Side-chain replacements in a minibinder against a Bacillota rRNA methyltransferase

The starting design is a 79-residue helical minibinder that lays its second and third helices against an rRNA methyltransferase from Bacillota. All structures and binding effects described here are predictions rather than measurements, and they may be mistaken.

Target sequence: MTRAETPLGPKHALVRQARELARERRAREESGLAHMEGVRLVEEALAAGVEVAYLLYTPELAERPRGAELLRTAAARGVPLHPVTPEALERAADTRTPQGVVGVFRPLSRTLDDLGPGLVLVLDGLQDPGNLGTAIRSLEAMGGGGAVVAGGVDPYNPKVVRGAMGSLFRLPVVKRPIGDALAGLRAAGRRIYLAEAGGALAPWAVDLARGAAVVVGSEAAGPSPEARALADGVVSIPMAGPTESLNAGVAASLLAYEAMRQQGAAAPPALSH

Starting binder: MSRKEFEKAAEAYEKEFEKYLKELAEVDPEEAKLFKKFLKFLSEQAQDGFDAGIITPKEFKNVFKTIYQYLKAPPKARR

On the binder's second helix, L34, F35 and F38 gather around target Y257, while F41, Q45 and D48 line up beside target R137. On its third helix, V63, T66, I67 and Y70 cover a nonpolar stretch that includes target M239, V250 and L254. Each trial is compared with the best design so far, called the reference. All replacements are in the binder, and residues numbered above 79 belong to the target.

In the first trial, I67→Q is predicted to diminish binding. Isoleucine rests against target L254, whereas glutamine only grazes it. The binder shifts and loses the backbone hydrogen bond from Q69 to target A240. A polar amide probably suits these nonpolar surroundings poorly.

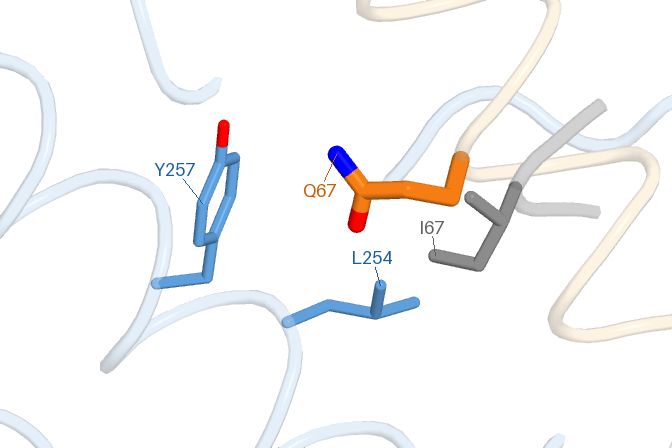
I67→Q near target L254 and Y257, with the old binder overlaid on the new pose, the old side chain gray, the new one orange and target residues blue. These views use one predicted model apiece and draw its polar contacts as dashes; the discussion ignores those that don't recur across predictions.

With L34→F, predicted affinity is far lower. Leucine lies among target Y257, M260 and R261, and the phenylalanine variant cannot be placed with confidence. The site may lack room for a rigid ring.

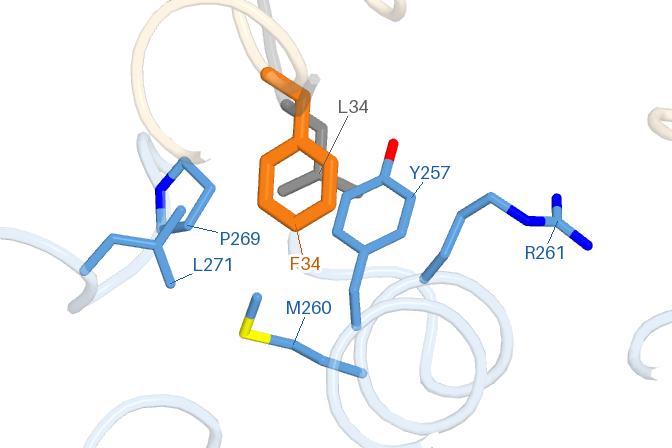
L34→F with target Y257, M260, R261, P269 and L271.

The pair E31→I and D48→F underperforms badly in silico and yields no reliable complex. In the reference, E31 lies against target R261 and D48 forms a salt bridge with R137. Removing acids beside arginines is a plausible cause, although the two effects cannot be separated.

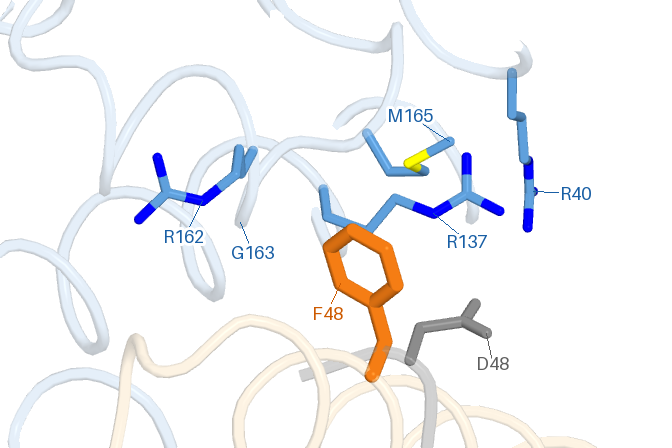
D48→F with target R40, R137, R162, G163 and M165.

F38→W together with Y70→L brings a large predicted loss, and the binding mode becomes uncertain. F38 normally nestles among target M142, S253, L254 and Y257, and Y70 spans I237, P238, M239 and L254. Tryptophan may crowd the former site, or leucine may underfill the latter.

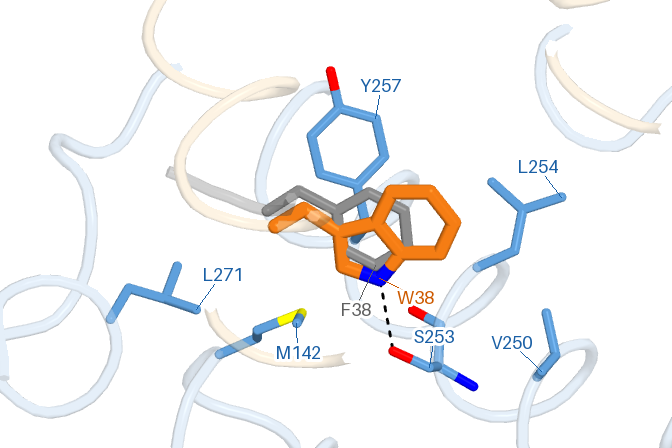
F38→W with target M142, V250, S253, L254, Y257 and L271.

Q45→N is predicted to boost binding. Asparagine keeps the hydrogen bonds to target T134 and R137, although it no longer presses against T134 and some contacts elsewhere lapse. The contacts do not explain the gain, but a shorter amide may give up less flexibility to make the same bonds. This design becomes the reference.

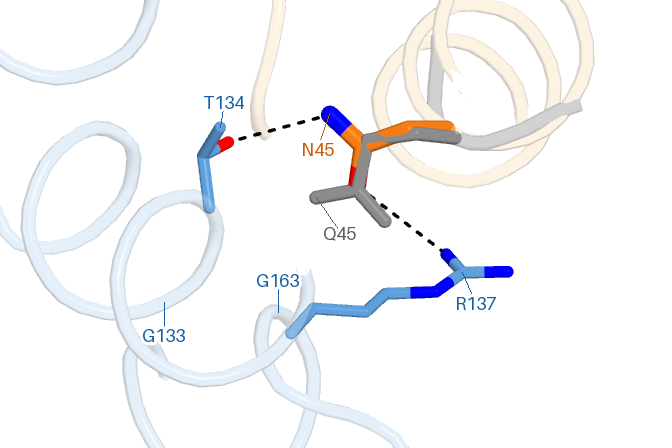
Q45→N with target G133, T134, R137 and G163.

P74→R leaves predicted affinity essentially unchanged. The loop proline has no lasting target contact, while arginine reaches W204 but also approaches the positively charged R261. These effects may cancel, and the replacement is not kept.

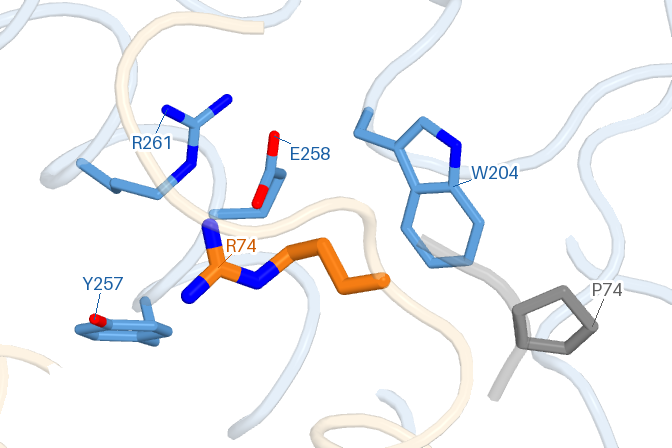
P74→R near target W204, Y257, E258 and R261, with the old binder overlaid on the new pose.

E30→K makes little difference in silico. Unlike the glutamate, lysine reaches the target, hydrogen-bonding to the backbone of G264. Such a peripheral bond may be worth little in competition with water, and the reference stands.

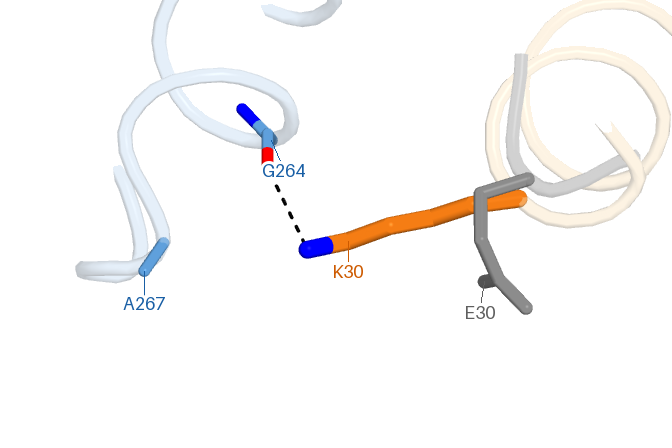
E30→K with target G264 and A267.

When L34→V, F41→L, I54→V and R78→E are combined, the modelled interface deteriorates severely and no dependable pose emerges. Side chains shrink against target M260, R162 and the patch formed by R137, S138, A141 and M142, while a charge reverses near W204. Lost nonpolar coverage may be responsible, but no replacement is isolated.

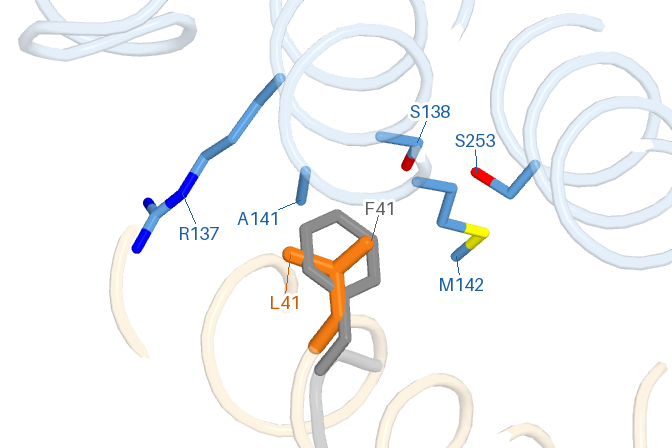
F41→L with target R137, S138, A141, M142 and S253.

D48→L with A77→G is predicted to diminish binding greatly, again without a credible complex. A77 only brushes target W204, whereas D48 pairs with R137. Since both nonpolar replacements of D48 accompany large losses, the salt bridge probably matters, though neither was made alone.

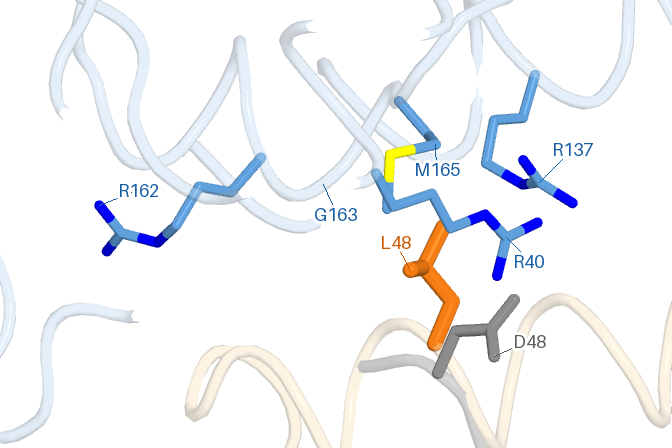
D48→L with target R40, R137, R162, G163 and M165.

L34→V with Q69→T performs about as well as the reference in silico and is set aside. Valine retains the leucine's contact with target M260 and also meets Y257 and R261. Threonine stays against A240 without the backbone hydrogen bond. Valine at 34 is therefore unlikely to explain the earlier large loss by itself.

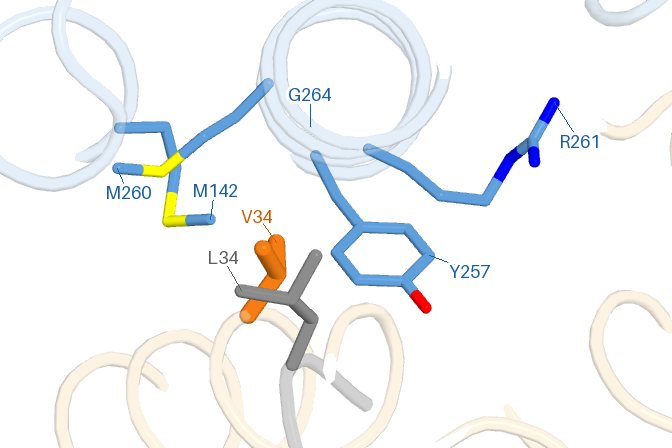
L34→V with target M142, Y257, M260, R261 and G264.

Predicted affinity is higher with E30→K, L42→M, A46→G and Y70→W together. Tryptophan keeps the tyrosine's contacts with target I237, M239 and L254 and exchanges W204 for Y257, while binder I67 loses touch with L254. Methionine settles against S253, which leucine scarcely reached. K30 again finds G264, and position 46 remains out of contact. Since E30→K was neutral alone, fuller packing at 42 or 70 is a reasonable but unproven explanation. All four replacements enter the reference.

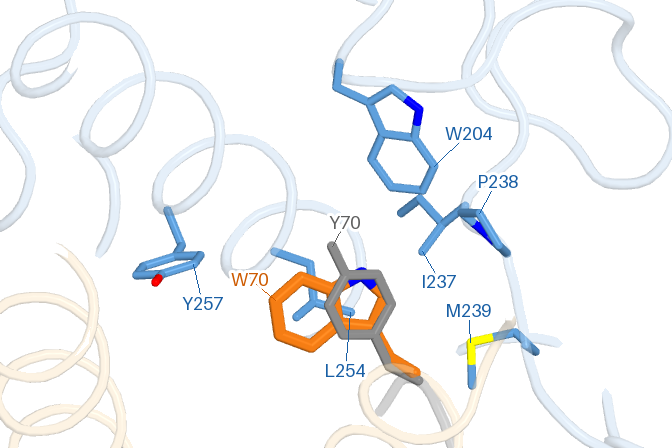
Y70→W with target W204, I237, P238, M239, L254 and Y257.

A77→S has no appreciable predicted effect and is not retained. The backbone hydrogen bond from A77 to target W204 gives way to a glancing contact, suggesting that this loop interaction contributes little.

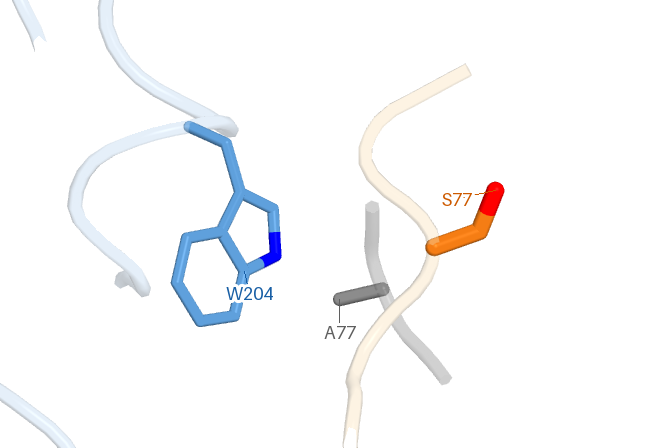
A77→S with target W204.

A large predicted loss follows F41→L, N45→L, A73→W and R78→E. L41 still meets target A141 and M142 but no longer R137 or S138, and L45 cannot hydrogen-bond to T134. W73 gives up M239 while reaching A202 and W204, from which E78 withdraws. The binder shifts and its backbone bond to A240 disappears. With so much disturbed, the cause cannot be narrowed to one position.

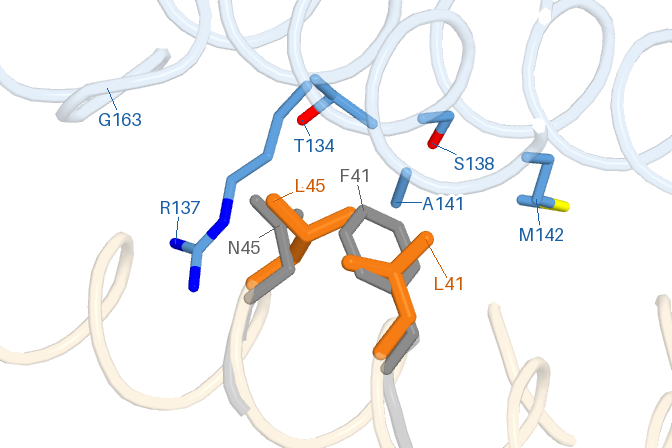
F41→L and N45→L with target T134, R137, S138, A141, M142 and G163.

With T66→Q and P74→R, the modelled interface improves. Threonine touches target V250, whereas the longer glutamine extends along M239 and L246 and hydrogen-bonds to the backbone of S245 and N247. R74 again sits near R261, and binder A73 and P75 gain contacts with A240 and W204, respectively. P74→R was neutral on an earlier reference, so the glutamine's bonds are the likelier source of the gain. Both replacements are carried forward.

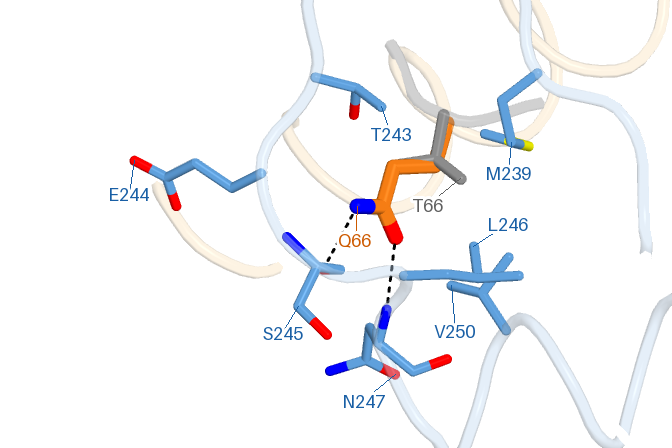
T66→Q with target M239, T243, E244, S245, L246, N247 and V250.

The combination of L34→V, F38→M, Q66→I and A73→F underperforms by a wide margin in silico. V34 again meets target Y257, M260 and R261, but M38 loses S253 and L254. I66 remains beside the target loop without the amide needed to bond to its backbone. F73 keeps P238 but loses M239 and A240, and the backbone bond from Q69 to A240 breaks. The changes at 38, 66 and 73 are all plausible contributors.

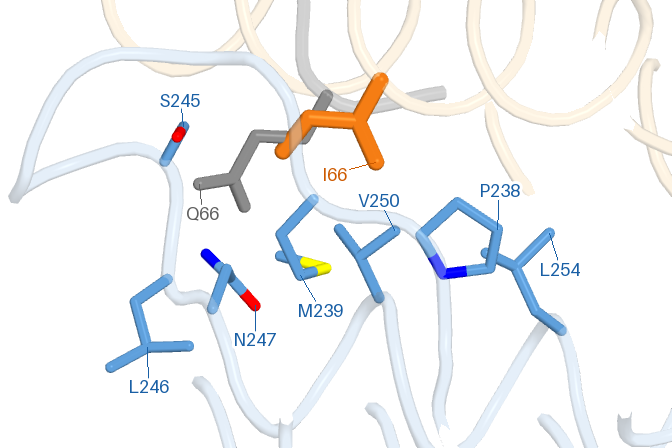
Q66→I with target P238, M239, S245, L246, N247, V250 and L254.

E31→D with A77→S leaves predicted binding much as it was, so the reference is unchanged. Aspartate preserves the glutamate's hydrogen bond to target Y257 and its contact with R261, and neither residue at 77 engages the target steadily. Either acid appears to serve at 31.

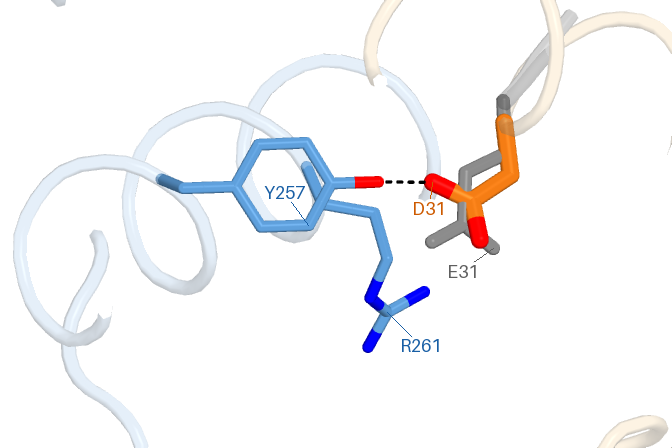
E31→D with target Y257 and R261.

The best design overall carries E30→K, L42→M, Q45→N, A46→G, T66→Q, Y70→W and P74→R. It far outperforms the starting design in silico, and its interface is modelled with confidence.

Final binder: MSRKEFEKAAEAYEKEFEKYLKELAEVDPKEAKLFKKFLKFMSENGQDGFDAGIITPKEFKNVFKQIYQWLKARPKARR

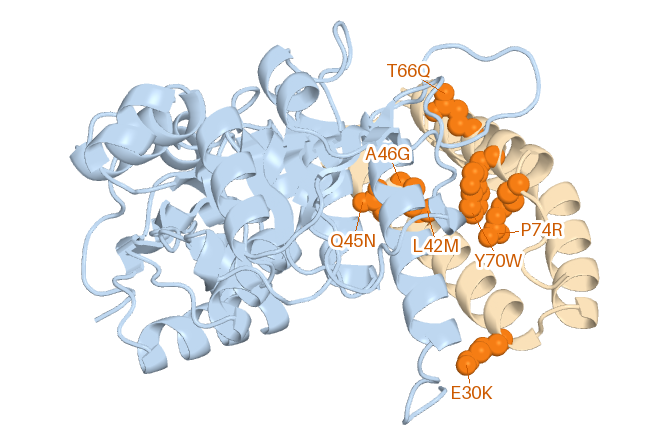
The final complex, with the target pale blue, the binder pale orange and side chains that differ from the start shown as orange spheres.

Against this target, the predictions favor a closely fitted nonpolar core with well-placed polar groups beside it. In the binder, that core has phenylalanines at 38 and 41 around target M142, methionine at 42 against S253, isoleucine at 67, and a large aromatic at 70 near L254 and Y257. Position 34 suits leucine or valine, and 73 a small residue against the loop from P238 to A240. The favored polar groups are N45 beside target T134, D48 pairing with target R40 and R137, Q66 reaching the backbone of S245 and N247, and an acid at 31 near Y257 and R261. Binder positions 30, 74 and 77 appear more tolerant.

The predictions argue most directly against phenylalanine at 34 and glutamine at 67. On the weaker evidence of combined replacements, they also discourage exchanging either core phenylalanine, placing a bulky ring at 73, and putting nonpolar side chains at 45, 48 or 66.